User: The target is a bacterial cytosolic protein.

Target sequence: MRTVYDIQQYLKRFGSYIYMGDRLADLEMMEFEVRELYRSKLMETKEYQTALLILKHEIASEKDKQKKG

Starting nanobody sequence: EVQLVESGGGVVQPGGSLRLSCAASGFTVGSYVMYWYRQAAGIERELIASINDDGDTGYVDSVKGRFTISRDNSENTMYLQMNSLRAEDTGLYYCARLKNKKAISLFFALRYGLYWGQGTLVTVSS

Folding the sequences together gives this model.
């Protein structure tokens, strides 16, 4: 698991498709869904930690872009 | 009317195999995300396997490599092949279908957004 796309594909296995029309909202919703998969034991700890790092990085990057706009 | 009927449960020795079936009516199996859950005595139901409309599968770690979810659209039936069974696999096994074609929230959908079957009992004697 290396990209936001990989996280999206993982979520789709369980029926989660995120279409909020706003990248920051989509990323934050992906984090909630990833946390739910982990609580349900459907994602291994290493994969979970990696997914959270990717999403937190992308969320921080997206928030910085919106501050400059 | 959506109906899900599980069958194939029984008593099996450790190391044995069983194949569970989930016969569906009122919808086409391949058009929705479907799941297997199990419930041991005194424990909440747990999701153990999923199959989406594209045929992609997911598993809980405790069953990976031992259980296989599949479906046969011509029979409108979902299956769970269970190999290398252990005593801790004993429980009531349910099939479930996501109410909507796509989940808005897995937290909500996996708790409140499912149609359920009535369950089939699997006993692994030790």
């Amino acid at each position: 698991m290396r990209t936001v796309y990989d996280i999206q594909q993982y979520l789709k296995r369980f029926g989660s498709y995120i279409y909020m029309g706003d990248r920051l909202a989509d990323l934050e919703m992906m984090e909630f869904e990833v946390r739910e998969l982990y609580r349900s034991k459907l994602m291994e700890t290493k994969e979970y930690q990696t997914a959270l790092l990717i999403l937190k990085h992308e969320i921080a990057s997206e928030k910085d872009k919106q501050k400059k706009g | 009317e959506v109906q899900l009927v599980e069958s194939g449960g029984g008593v099996v020795q450790p190391g044995g195999s069983l194949r569970l079936s989930c016969a569906a009516s009122g919808f086409t199996v391949g058009s929705y995300v479907m799941y297997w859950y199990r419930q041991a005595a005194g424990i909440e139901r747990e999701l153990i396997a999923s199959i989406n409309d594209d045929g992609d599968t997911g598993y809980v770690d405790s069953v990976k490599g031992r259980f296989t979810i599949s479906r046969d659209n011509s029979e409108n039936t979902m299956y769970l092949q269970m190999n290398s069974l252990r005593a801790e696999d004993t429980g009531l096994y349910y099939c479930a279908r996501l109410k909507n074609k796509k989940a808005i929230s897995l937290f909500f959908a996996l708790r409140y957004g499912l149609y359920w079957g009535q369950g089939t009992l699997v006993t692994v004697s030790s």

Reply: All structures and binding outcomes here are computed predictions, not laboratory measurements.

User: For the first trial, would you expect K102R to help this binder engage the target?

Reply: Yes, it is predicted to help, and it becomes the running best. Position 102, in the binder's CDR3, rests against target Y17 with either side chain. Arginine's flat guanidinium group may suit the aromatic ring better than lysine's amine does.

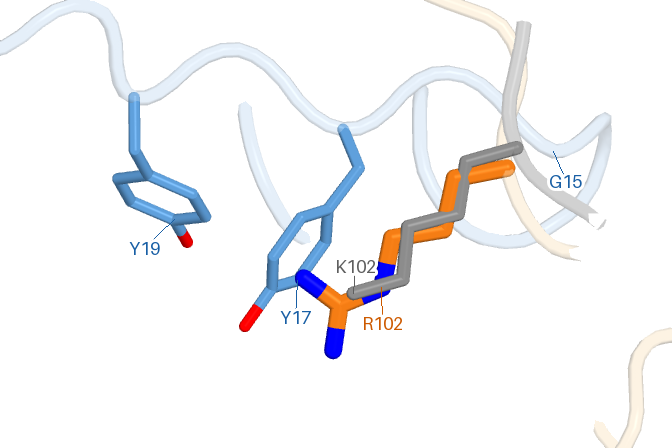
K102R near target G15, Y17 and Y19, with the old side chain gray, the new one orange and target residues blue. Here and below, any dashes link polar atoms that lie close in one sampled model; the text follows the consensus of the predictions, so the two can differ.

User: Does the S105Y variant represent an improvement in binding?

Reply: No, predicted binding is neither better nor worse, so serine stays. This CDR3 serine only grazes target E33, whereas tyrosine lies against target M29 and F32. Covering more hydrophobic surface brings no evident gain here.

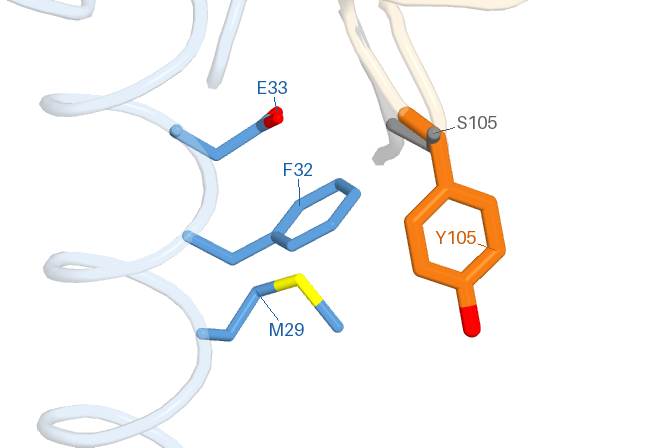
S105Y with target M29, F32 and E33.

User: Which direction does affinity move with S50P?

Reply: Downward, by prediction, so it is dropped. Binder S50, in CDR2, hydrogen-bonds to the backbone of target R13 and sits against target F14. Proline touches both residues but has no hydroxyl, and the missing hydrogen bond is a likely cost.

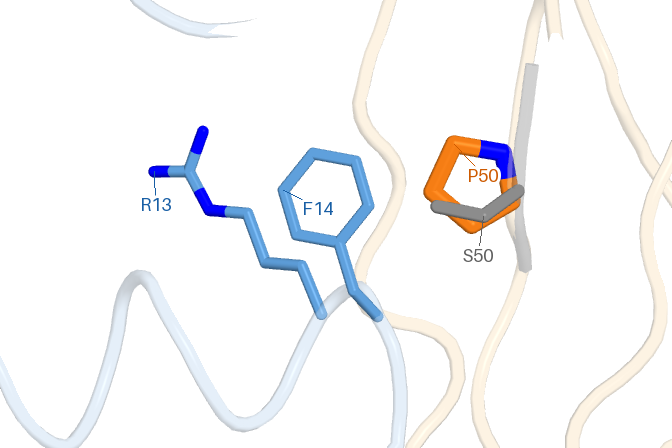
S50P with target R13 and F14.

User: Do D54F and T57L together weaken the interaction?

Reply: Yes, they weaken the modelled interaction, and neither CDR2 substitution is kept. Phenylalanine reaches target Y17, where aspartate has no lasting contact, while position 57 only brushes target R13 either way. Binder V60 also loses its contact with target K41. The binder may shift slightly, but neither substitution can be singled out.

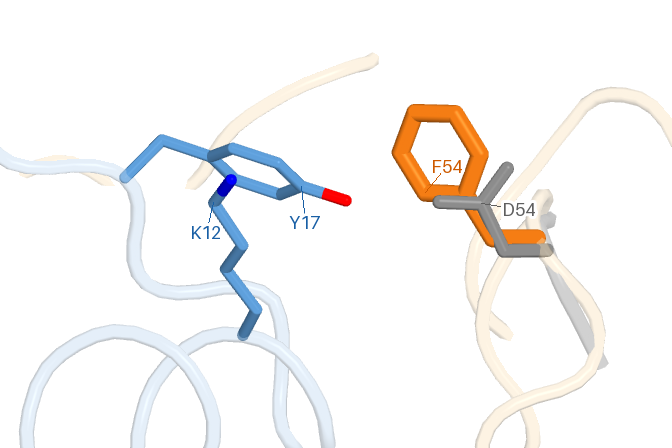
D54F with target K12 and Y17.

User: Does D56E impair binding?

Reply: No, predicted binding is left intact, and the running best stays as it is. The CDR2 aspartate skims target R13, and the longer glutamate also skims target Q9 and K12. The charge is unchanged, and these contacts are probably too light to matter.

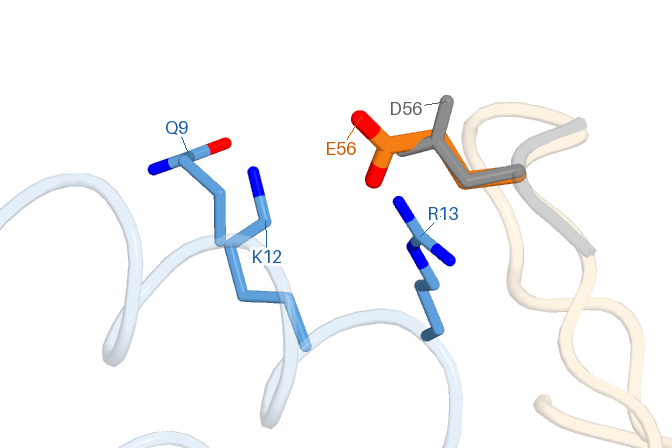
D56E with target Q9, K12 and R13.

User: Does the variant with G58R and R102L outperform the running best?

Reply: No, it is predicted to underperform by a wide margin and is discarded. Beforehand, binder G58 in CDR2 lightly touches target R13 and F14, and binder R102 meets target Y17. The variant cannot be placed reliably on the target. A bulky cation beside target R13 could crowd and repel it, though R102L may also contribute.

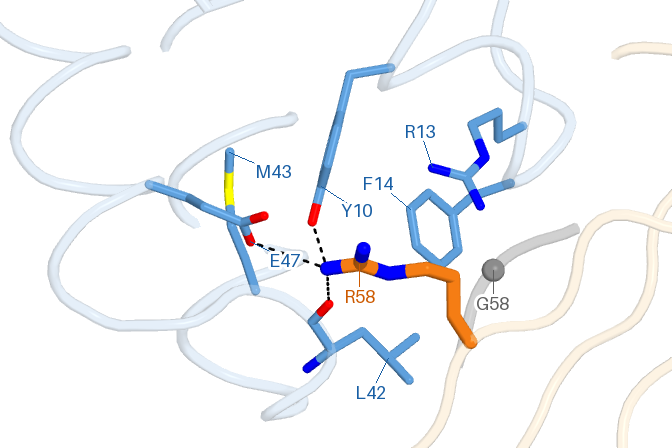
G58R with target residues including Y10, R13, F14 and L42.

User: Would you expect Y59N to help engagement?

Reply: No, modelled engagement seems unaffected, so tyrosine stays. Either residue at this CDR2 position makes only glancing contact with target F14 and L42, suggesting that the ring adds little. Binder D61 stops resting against target E44, without apparent consequence.

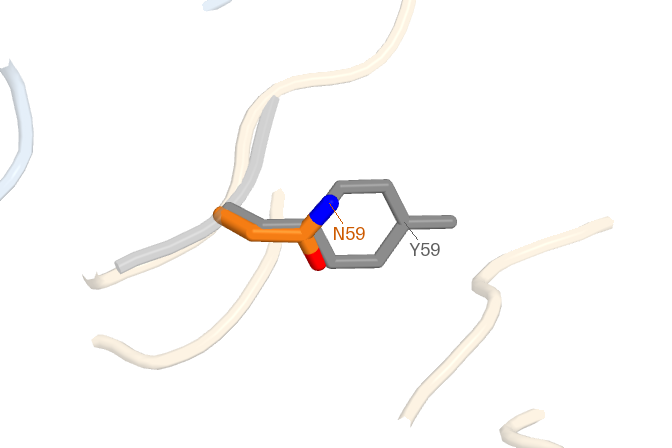
Y59N, with no target residue close enough to draw.

User: Is Y35K combined with R102E an improvement?

Reply: No, it is a large predicted regression, and both are dropped. In the running best, Y35 in CDR1 hydrogen-bonds to the backbone of target F14, and binder R102 lies on target Y17. The variant has no dependable bound arrangement. Lysine may fail to replace the tyrosine's bond, and glutamate may suit an aromatic face poorly, but their effects cannot be separated.

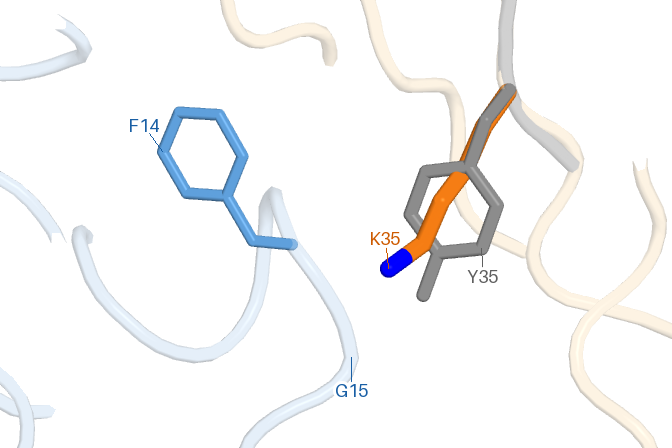
Y35K laid onto the earlier design's pose, with target F14 and G15.

User: Which way does affinity move with D54L and F107I?

Reply: Predicted affinity moves downward, so neither is kept. Binder position 54 has no stable contact before or after. In CDR3, isoleucine still meets target E36 as phenylalanine does, but neighbouring binder L106 loses its packing against target E33. The ring may help seat this loop, although D54L could share the blame.

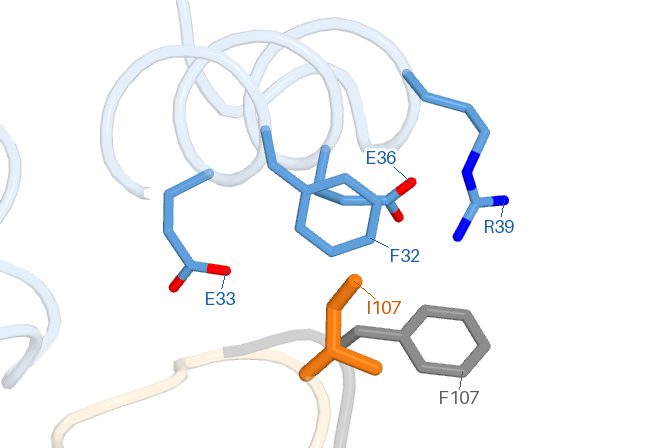
F107I with target F32, E33, E36 and R39.

User: Does N52Y weaken the interaction?

Reply: Yes, it greatly weakens the computed interaction, so asparagine stays. Binder N52, in CDR2, hydrogen-bonds to the backbone of target K12, and with tyrosine no convincing complex emerges. A short amide probably fits close against the target's main chain, where a large ring cannot.

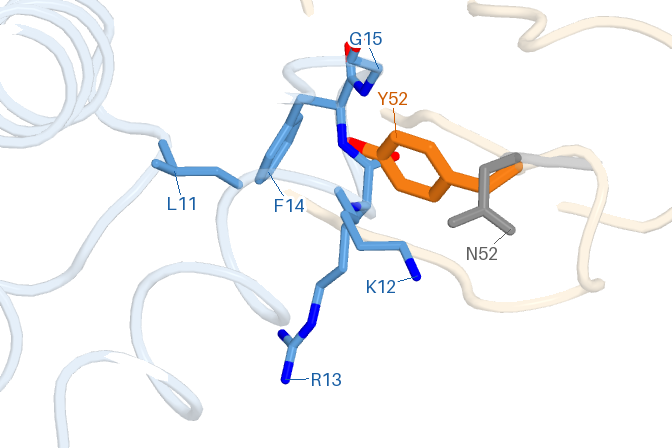
N52Y laid onto the earlier design's pose, with target L11 through G15.

User: Does Y59M impair binding?

Reply: No, binding is expected to stay about the same, and the running best is unchanged. Methionine grazes target F14 and L42 just as tyrosine does. Binder R111 no longer sits near the like charge of target R39, with no net benefit. Aromatic, polar and flexible hydrophobic side chains all fare alike at binder position 59.

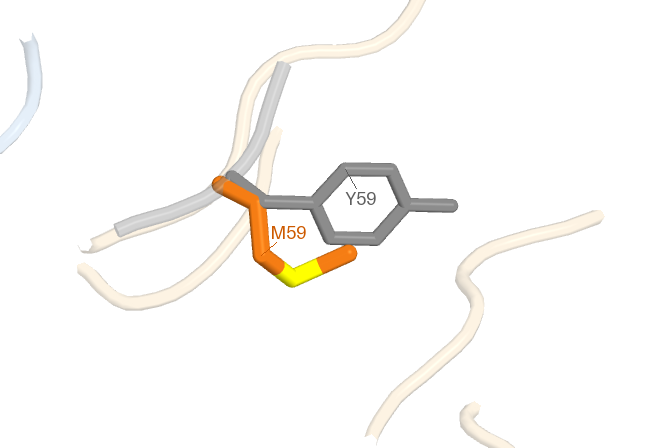
Y59M, with no target residue close enough to draw.

User: Does the I51Y variant outperform the running best?

Reply: No, it underperforms in the predictions and is set aside. Binder I51 hardly reaches target R13, and the variant's placement is uncertain, so the contacts do not explain the loss. Tyrosine might distort CDR2 between the hydrogen-bonding binder residues S50 and N52.

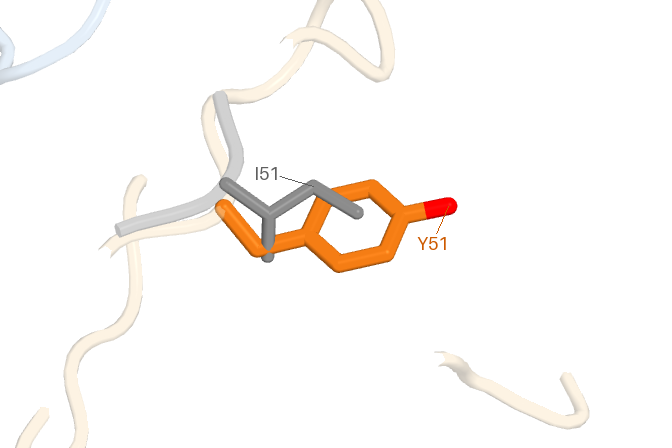
I51Y, with no target residue close enough to draw.

User: Would you expect S105N to help the binder engage?

Reply: Yes, it is predicted to help, and it joins K102R in the running best. Serine brushes target E33, while asparagine brushes both target F32 and E33. A modest polar side chain may fit this edge better than serine or the bulky tyrosine, but such faint contacts leave the reason unclear.

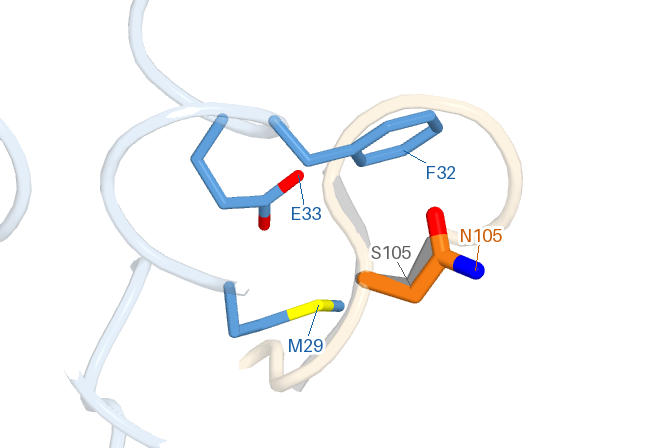
S105N with target M29, F32 and E33.

User: Does the variant with A103I and R111I represent an improvement?

Reply: No, it is a severe regression in predicted binding, and both CDR3 substitutions are dropped. Binder position 103 keeps its backbone hydrogen bonds with target G15 and Y17, and isoleucine adds packing against that glycine. At binder position 111, isoleucine has no lasting target contact, removing both the salt bridge to target E36 and the nearness to the positive target R39. The lost salt bridge is the likelier cause, though this trial does not isolate it.

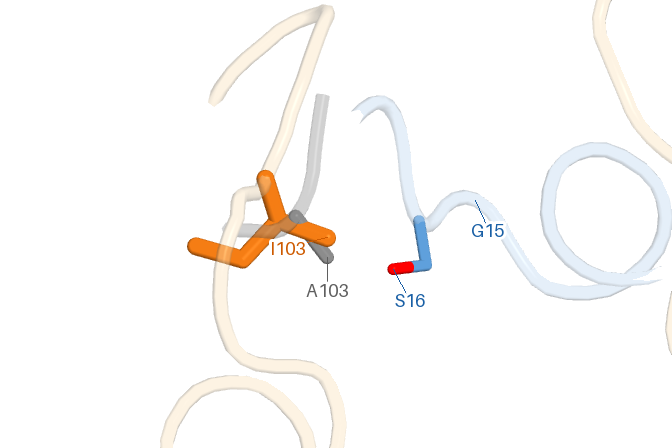
A103I with target G15 and S16.

User: Which direction does affinity move with R102I and F107Y?

Reply: Upward, as modelled, and both enter the running best. Isoleucine takes over the contact with target Y17, so that contact does not require a positive charge. Tyrosine lies against target E36 as phenylalanine does, keeping the ring and adding a hydroxyl that may suit the polar surroundings. Binder A103 loses its backbone bond to target Y17, and binder R111 is no longer close to target R39. Neither substitution can take the credit alone.

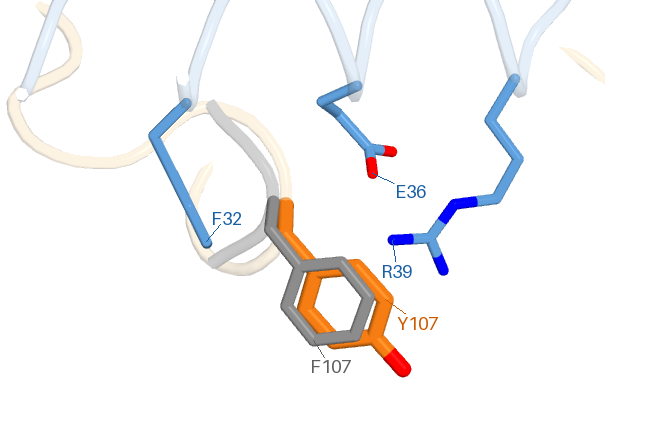
F107Y with target F32, E36 and R39.

User: Does N100G weaken the interaction?

Reply: No, the predicted interaction tightens, and N100G is carried forward. Neither residue at this CDR3 position makes a stable target contact, and binder Y35 loses some packing against target F14, so the contacts do not account for the gain. Glycine may let the loop adopt a more favorable backbone shape.

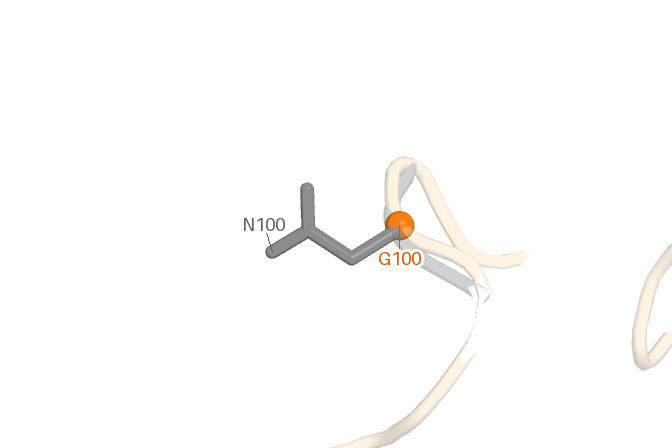
N100G, with no target residue close enough to draw.

User: Does R111P impair binding?

Reply: Yes, predicted binding is badly impaired, so arginine stays. Binder R111 forms a salt bridge with target E36, despite lying near target R39 again, and the proline variant finds no reliable placement. Proline removes the charge and may also bend CDR3. Both variants lacking this arginine fare far worse, which suggests that the salt bridge matters.

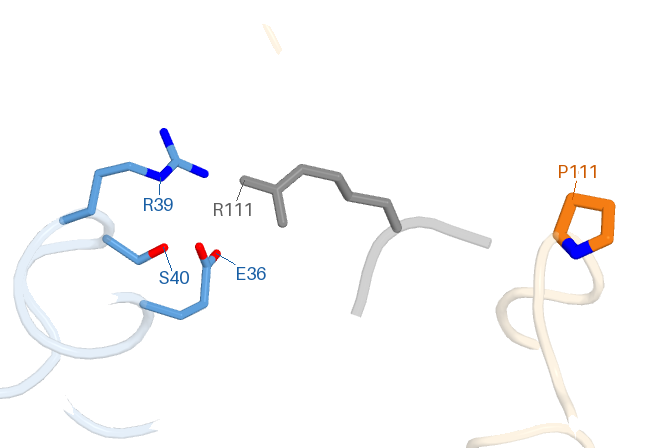
R111P laid onto the earlier design's pose, with target E36, R39 and S40.

User: Which design is best overall?

Reply: The best carries N100G, K102I, S105N and F107Y relative to the start, all in CDR3. Its predicted binding is far better than the starting design's, and its interface is modelled with moderate confidence.

Final sequence: EVQLVESGGGVVQPGGSLRLSCAASGFTVGSYVMYWYRQAAGIERELIASINDDGDTGYVDSVKGRFTISRDNSENTMYLQMNSLRAEDTGLYYCARLKGKIAINLYFALRYGLYWGQGTLVTVSS

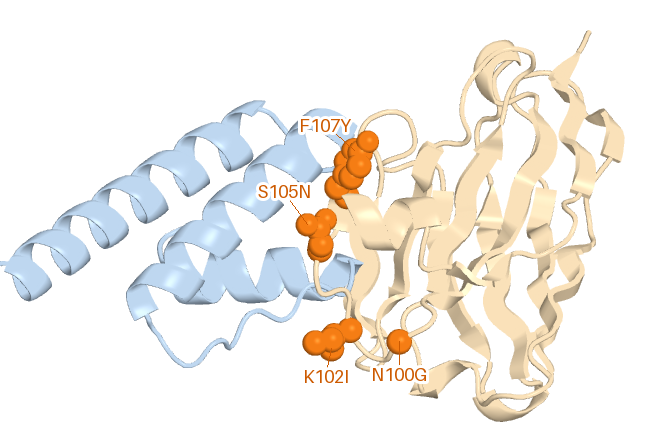
The whole final complex, with the target pale blue, the binder pale orange and side chains that differ from the start as orange spheres.

User: What does this target want from a binder?

Reply: The predictions favor hydrogen bonds to the target's backbone from K12 to G15, where a helix runs into a loop. These come from the binder's N52 amide, S50 and Y35 hydroxyls, and A103 backbone. Hydrophobic side chains surround them: binder L106 against target F14, S16, E33 and L37, binder V33 against target G15, and binder L47 and V60 against target L42. Positive residues complete the interface, with binder R111 and K64 pairing with target E36 and E44, respectively.

In CDR3, the favored combination is glycine at 100, asparagine at 105, isoleucine at 102 against target Y17, and tyrosine at 107 against target E36. Binder positions 56 and 59 tolerate the substitutions tried but gain nothing.

The predictions argue against proline at binder position 50, tyrosine at 51 or 52, and replacing R111. G58R, Y35K and F107I also look risky, though each appears only alongside another substitution. Added bulk is not enough: a new contact can leave predicted binding unchanged, while a small change within CDR3 can improve it.